# Minibinder against a Bacillota DNA alkylation repair protein

Target sequence: MTCNEIISQLQAMSSEKHKANVIKLGIPEENSIGVSTTEIRALAKKIEKSQDLAYELWQSGYHEARLLAVLLFDKKKTTLEEVDTLMSDVVSWDLCDHLCKNLIVKMKDFDQLITLWITSQHTYKNGALLR

Starting binder: DIHKAYVLLFFLLLFYYKSKNKDTRKIIKKLFGSFKKFFKKGKKGKPEILKAIKKASKKTKDKEFKILLDSSYEKVKKL

Predicted structure:
């Protein structure tokens, strides 16, 4: 499936109840589709993991596309630079927790990432580590 | 300024998922509650979260977590 086909499918799954819930998280309405986490996980199971596809979905700016993208990154291929870029875009609690729980803690280099973040308060100049 | 608060939340979450220490995880869970209030109240919740961070810093036996908490205190104070 392409990024545009996936976004169209997410939009077809929209409900007013779930859209209101996304807006309550502080997400602008234009970035809120209204798809439950249960439905997003079910869709993720039908899609092969791909760094390129995951990043395209993330770049769309839709909240639900970003939740789905986190599940489509291959934890074995995901770099510290990619994670730092994703973290810099996060402005909601649920996406922050989702990113940590489903990708970052499962990465091959997780222990190295933690050590870097603990010791490098002001040395990494991009994304979350320097804010 | 909301980005700075999410940076601190990332560090708390990562420490939470990394830590095998029951006491450290318990301290972080209490901080999650204070952060949720802070994101909801903004500046109005600042005194409560500063107090919670300071209490956690005094209580924790994890030296690295203490360093993060002390840094977090100063960053929240400036918000």
């Amino acid at each position: 499936m392409t990024c545009n086909e996936i976004i169209s499918q997410l939009q077809a799954m929209s409900s007013e109840k779930h859209k209101a819930n996304v807006i309550k998280l502080g997400i602008p309405e234009e970035n809120s589709i209204g798809v439950s986490t249960t439905e997003i996980r079910a869709l993720a199971k039908k899609i092969e993991k791909s760094q390129d596809l995951a990043y395209e979905l993330w770049q769309s700016g839709y909240h639900e596309a970003r939740l789905l993208a986190v599940l489509l990154f291959d934890k074995k291929k995901t770099t510290l630079e990619e994670v730092d870029t994703l973290m810099s875009d996060v402005v909601s609690w649920d996406l922050c927790d989702h990113l940590c729980k489903n990708l970052i803690v499962k990465m091959k280099d997780f222990d190295q990432l933690i050590t870097l973040w603990i010791t490098s308060q002001h040395t990494y100049k991009n994304g979350a580590l320097l804010r | 300024d909301i980005h700075k608060a999410y940076v601190l939340l990332f560090f708390l979450l990562l420490f939470y998922y990394k830590s095998k220490n029951k006491d450290t995880r318990k301290i972080i869970k209490k901080l999650f509650g204070s952060f949720k209030k802070f994101f909801k109240k903004g500046k109005k919740g600042k005194p409560e979260i500063l107090k919670a961070i300071k209490k956690a810093s005094k209580k924790t036996k994890d030296k690295e977590f203490k360093i993060l908490l002390d840094s977090s205190y100063e960053k929240v104070k400036k918000l």

All structures here are computer models, and every effect on binding is predicted from them rather than measured.

## The helices around target Trp93

The first variant changes binder lysine 4 to glutamate, phenylalanine 35 to glycine and phenylalanine 39 to arginine. Both phenylalanines, on helix 2, rest against target Trp93, while Lys4 has no stable partner. The predicted loss is large, and the model cannot place the binder reliably. Stripping aromatic cover from Trp93 is a plausible cause.

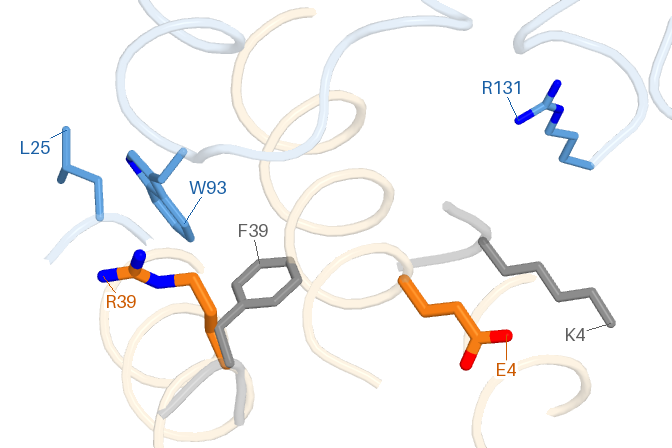
Phenylalanine 39 to arginine and lysine 4 to glutamate, overlaid on the earlier pose near target Leu25, Trp93 and Arg131, with old side chains gray, new ones orange and target residues blue. Dashes in these pictures mark polar contacts in a single prediction; the text counts only contacts that most of the models share.

Next come leucine 9 to asparagine and phenylalanine 32 to glycine. Both original residues touch target Trp93, and Leu9, on helix 1, also meets Cys96. This variant underperforms in silico. The new residues only graze those partners, suggesting that the patch needs nonpolar bulk.

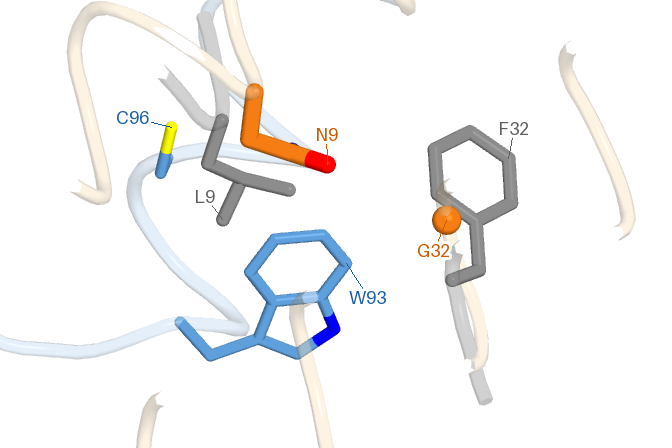
Leucine 9 to asparagine and phenylalanine 32 to glycine, beside target Trp93 and Cys96.

Another variant combines tyrosine 6 to glutamine, leucine 13 to tryptophan and phenylalanine 35 to valine. Tyr6 hydrogen-bonds to the target backbone at Val91 and Trp93, Leu13 lies against target Cys96, Asp97 and Cys100, and Phe35 meets Trp93. Predicted affinity is far lower. No dependable complex emerges, and lost aromatic contacts cannot be separated from possible crowding by the tryptophan.

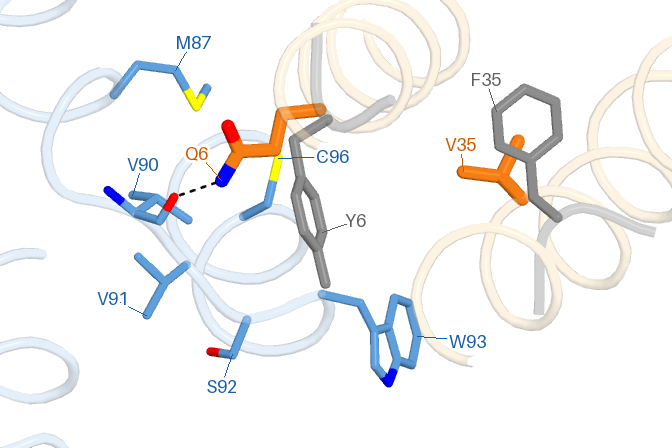
Tyrosine 6 to glutamine and phenylalanine 35 to valine, near target Val91, Ser92 and Trp93.

## Helix 1 and the neighboring helix 2

Valine 7 to arginine replaces a residue that only brushes target Ala128. The result is a predicted gain, and this variant becomes the incumbent, the design that subsequent variants build on and are compared with. Arg7 forms a salt bridge with target Asp84 and a hydrogen bond with Ser88, apparently reaching polar partners that valine cannot use.

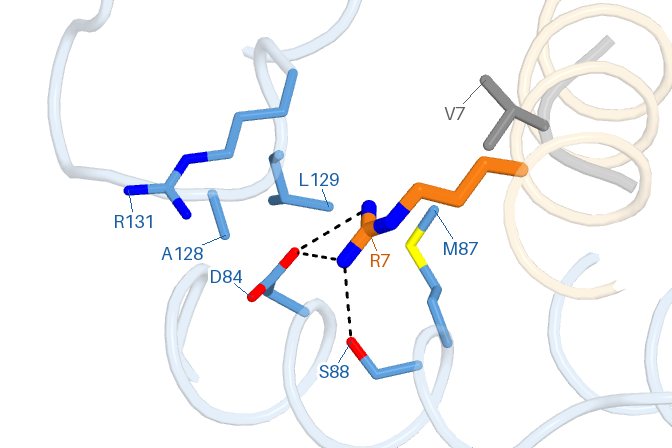
Valine 7 to arginine, with target Asp84, Met87 and Ser88.

Lysine 36 to phenylalanine alters a helix 2 residue lying against target Trp93. The variant is expected to be a weaker binder. Phe36 still touches Trp93, but binder Phe35 and Phe39 no longer do, so the added ring may disturb its neighbors.

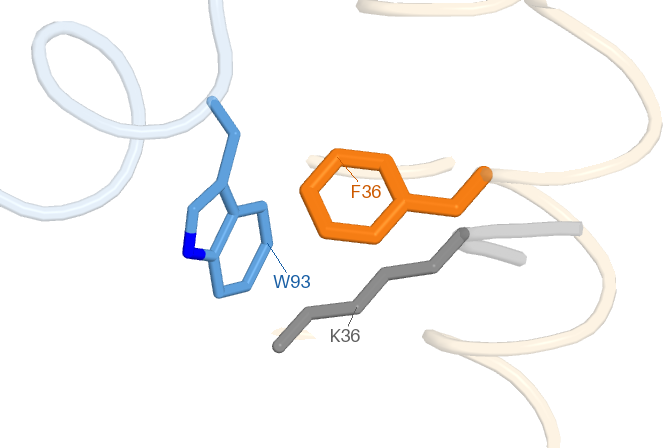
Lysine 36 to phenylalanine, beside target Trp93.

Lysine 4 to glutamate, leucine 8 to isoleucine and leucine 13 to methionine come together. Of the old residues, only Leu13 holds lasting contacts, with target Cys96, Asp97 and Cys100. Predicted affinity is higher, and all three replacements enter the incumbent. Met13 keeps those contacts and adds Trp93, while Glu4 and Ile8 find no regular partner. Methionine's reach may explain the gain, but its effect is not isolated.

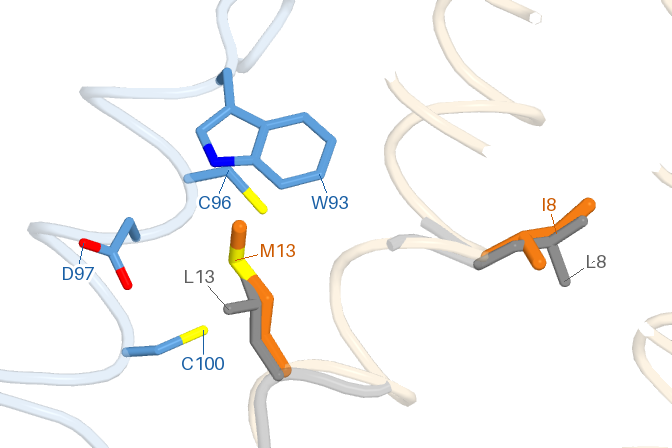
Leucine 13 to methionine and leucine 8 to isoleucine, with target Trp93, Cys96, Asp97 and Cys100.

Methionine 13 to valine is paired with lysine 75 to glycine. Met13 spans the target from Trp93 to Cys100, whereas Lys75, on helix 4, skims target Gln121. A predicted loss follows. Val13 retains only Cys100 and is probably too short, though glycine could also loosen helix 4.

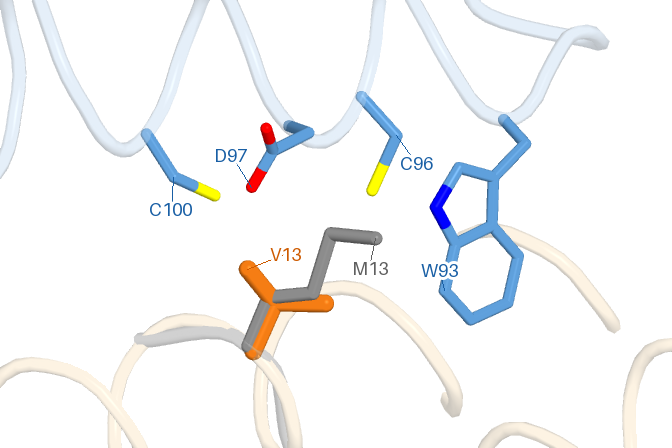
Methionine 13 to valine, with target Trp93, Cys96, Asp97 and Cys100.

Lysine 36 to arginine revisits the position beside target Trp93. Predicted affinity is essentially unchanged, and the incumbent stays. Arg36 keeps the contact, as might be expected of another long, positively charged side chain.

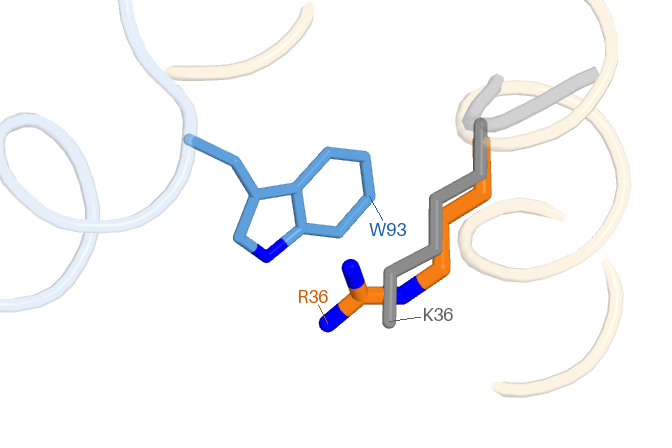
Lysine 36 to arginine, beside target Trp93.

## The face from target Asp84 to Trp117

The next variant carries arginine 7 to glutamate, leucine 9 to tyrosine and phenylalanine 10 to leucine. Arg7 pairs with target Asp84, Leu9 touches Trp93 and Cys96, and Phe10 sits among Met87, Cys96, Cys100, Ile104 and Trp117. It underperforms in silico. The binder shifts, Glu7 brings a negative charge close to Asp84, and Leu10 keeps only Met87 and Cys96. Repulsion and reduced packing probably outweigh Tyr9's new hydrogen bond to target Asp97.

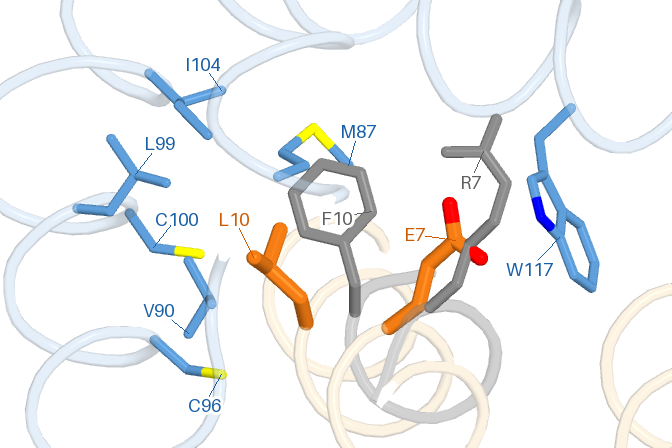
Phenylalanine 10 to leucine and arginine 7 to glutamate, near target Met87, Cys96, Ile104 and Trp117.

Phenylalanine 11 to isoleucine, methionine 13 to glycine and tyrosine 17 to phenylalanine all alter helix 1. Phe11 touches target Trp117 and Gln121, Met13 covers the Cys96 region, and Tyr17 hydrogen-bonds to Asp97 while lying against Cys100, Lys101 and Val105. The variant is expected to be a much weaker binder, and its placement is uncertain. Lost bulk, glycine's poor helix propensity and the missing tyrosine hydroxyl could each contribute.

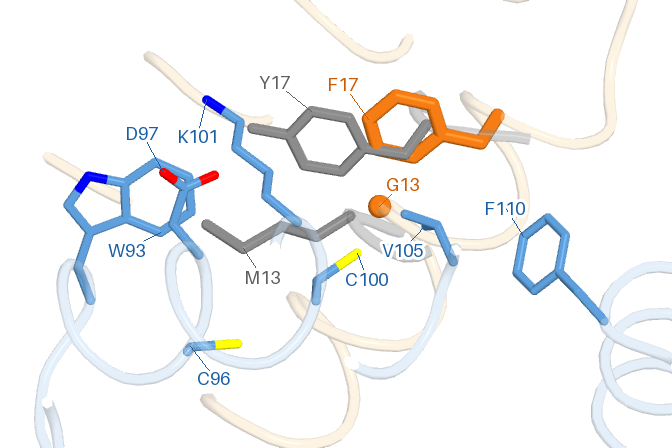
Tyrosine 17 to phenylalanine and methionine 13 to glycine, near target Cys96, Asp97, Cys100 and Lys101.

Tyrosine 6 to lysine, arginine 7 to valine and methionine 13 to isoleucine are tried together. Tyr6 rests on target Val91 and Ser92, Arg7 pairs with Asp84, and Met13 reaches from Trp93 to Cys100. The predicted loss is large. In a shifted pose, Lys6 hydrogen-bonds to the target backbone at Met87 and Val90, Val7 meets Trp117 and Tyr124, and Ile13 keeps only Cys100. These contacts seem poor compensation for the salt bridge and methionine's coverage.

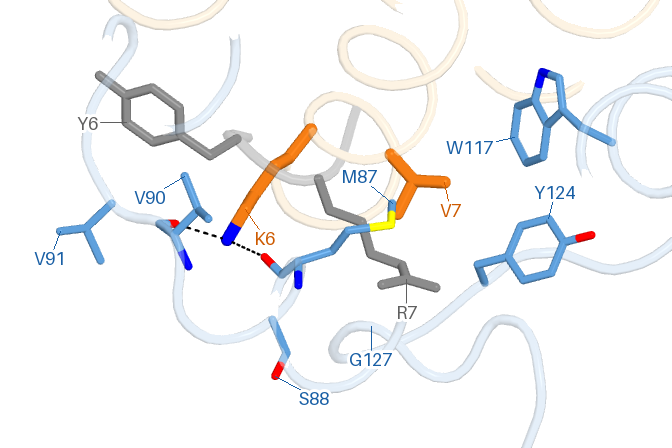
Tyrosine 6 to lysine and arginine 7 to valine, near target Met87, Val90, Trp117 and Tyr124.

## Helix 4 and the central interface

Serine 71 to alanine changes a helix 4 residue that lightly touches target Gln121 and His122. The variant performs about equally in silico and is not kept. Ala71 has no lasting contact, suggesting that the serine contributes little.

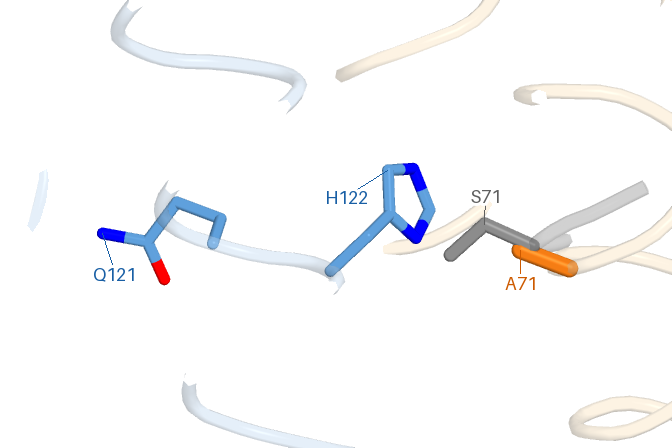
Serine 71 to alanine, near target Gln121 and His122.

Phenylalanine 10 to methionine is combined with lysine 36 to arginine. Phe10 occupies the hydrophobic patch around target Met87, Cys96 and Ile104, and Lys36 flanks Trp93. The pair outperforms in silico and joins the incumbent. The binder shifts, with Met10 against target Met87, Val90, Cys96 and Cys100 and Arg36 still on Trp93. Binder Arg7 also gains hydrogen bonds to Ser88 and the Asp84 backbone. Since Arg36 alone makes no clear difference, methionine is the likelier cause, perhaps because its flexibility lets helix 1 settle differently.

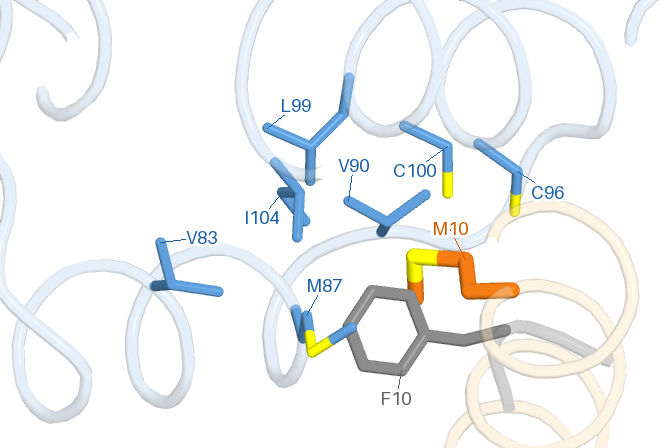
Phenylalanine 10 to methionine, among target Met87, Val90, Cys96 and Cys100.

Arginine 36 to isoleucine accompanies lysine 78 to glutamine. Arg36 lies against target Trp93, and Lys78 grazes His122. Predicted affinity is lower. Ile36 keeps its contact, Gln78 has none that lasts, and binder Phe35 leaves Trp93. This echoes Phe36 and hints that position 36 prefers a long, basic residue, although Gln78 may share the blame.

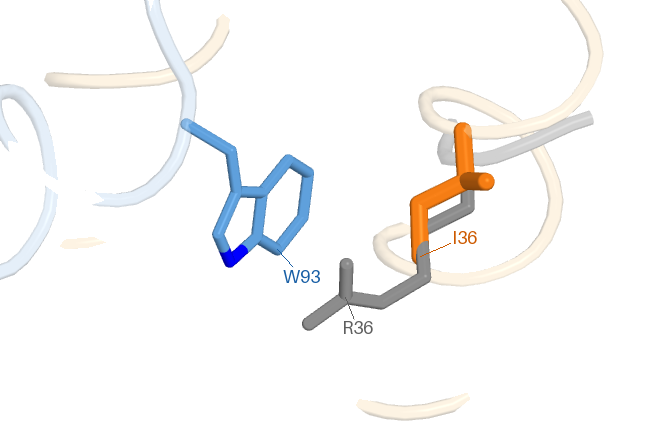
Arginine 36 to isoleucine, beside target Trp93.

Methionine 13 to phenylalanine alters the residue covering target Trp93, Cys96, Asp97 and Cys100. There is no clear predicted gain or loss, so methionine stays. Phe13 touches the same residues, suggesting that coverage matters more here than exact shape.

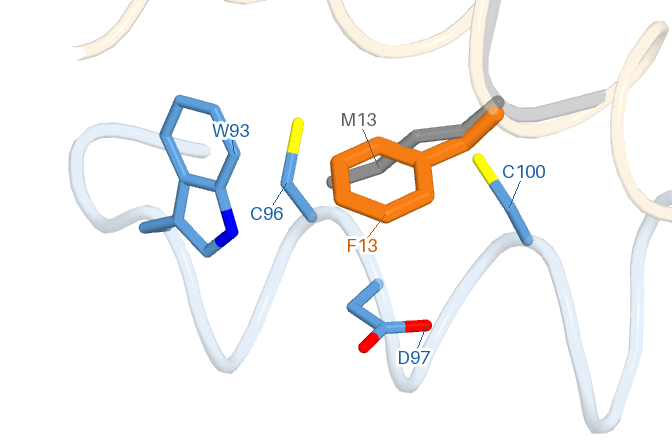
Methionine 13 to phenylalanine, with target Trp93, Cys96, Asp97 and Cys100.

Lysine 75 to glutamine replaces a side chain that now lies along target Trp117 and hydrogen-bonds to its backbone. The variant is expected to be a weaker binder. Gln75 merely brushes target Gln121, probably lacking the reach to hold Trp117.

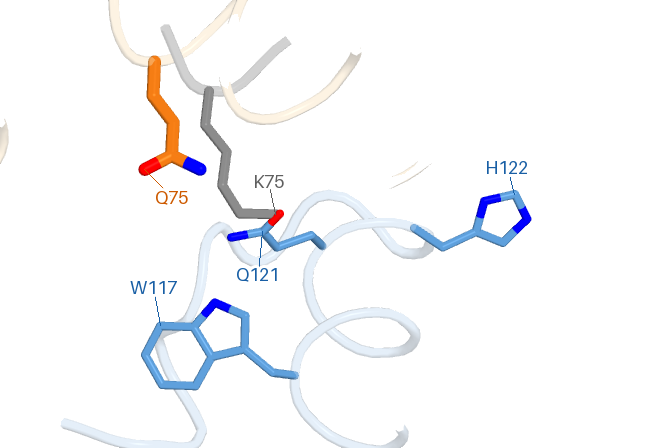
Lysine 75 to glutamine, near target Trp117, Gln121 and His122.

Methionine 10 to proline changes the residue nestled among target Met87, Val90, Cys96 and Cys100. Predicted affinity falls sharply. Pro10 keeps only Met87 and Cys96, the binder moves, and its Arg7 loses the salt bridge to target Asp84. Proline cannot donate a backbone hydrogen bond and likely distorts helix 1.

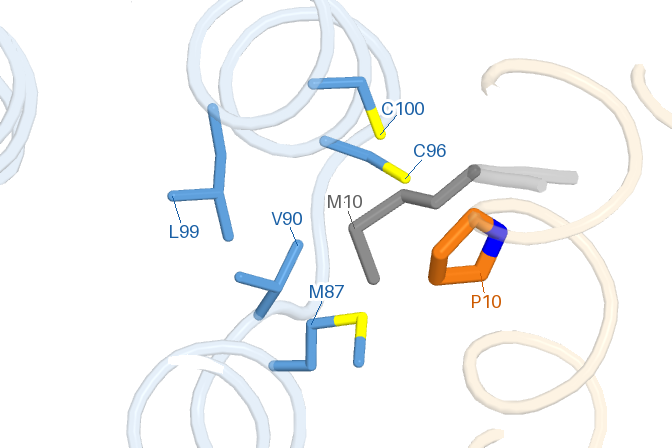
Methionine 10 to proline, among target Met87, Val90, Cys96 and Cys100.

Leucine 68 to alanine shortens a helix 4 residue touching target Ile118. Predicted affinity is about the same, and the incumbent stands. Ala68 still meets Ile118, so the extra bulk appears dispensable.

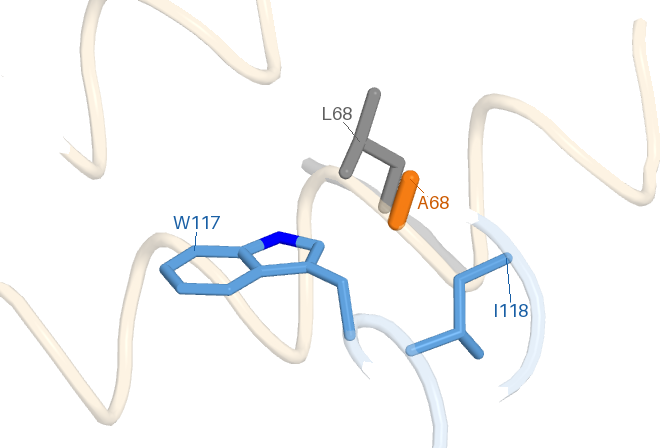
Leucine 68 to alanine, near target Trp117 and Ile118.

## What the target wants from a binder

The best design is the variant that introduces Met10 and Arg36, also carrying Glu4, Arg7, Ile8 and Met13. It is expected to be a much stronger binder than the starting design, and its interface is modelled with confidence.

Final binder: DIHEAYRILMFLMLFYYKSKNKDTRKIIKKLFGSFRKFFKKGKKGKPEILKAIKKASKKTKDKEFKILLDSSYEKVKKL

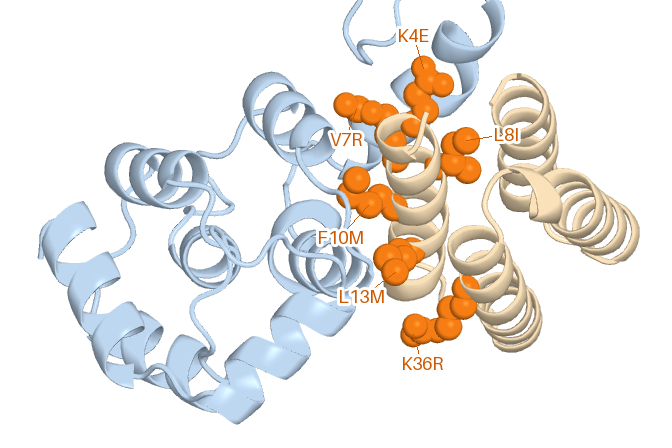
The final complex, with the target pale blue, the binder pale orange and side chains that differ from the start as orange spheres.

The predictions favor an intact helix 1 with nonpolar side chains against the target's hydrophobic face. That means methionine at binder position 10, by target Met87 and Cys96, and methionine or phenylalanine at 13, spanning Trp93 to Cys100. Binder Phe11 and Leu14 extend this surface toward target Trp117 and Phe110, and Tyr6 covers Val91 and Ser92. Binder Leu9, Phe32, Phe35 and Phe39 surround target Trp93, with lysine or arginine preferred at 36.

The favored polar anchors are binder Arg7, facing target Asp84 and Ser88, and Lys75, reaching the Trp117 backbone. Binder Tyr17 hydrogen-bonds to target Asp97, though its value is never tested alone. Positions 68 and 71 tolerate alanine.

The predictions disfavor proline at 10, phenylalanine at 36 and glutamine at 75. With less certainty, because these replacements come in combinations, they also argue against a negative charge at 7, small or beta-branched residues at 13, and thinning the hydrophobic cover around target Trp93.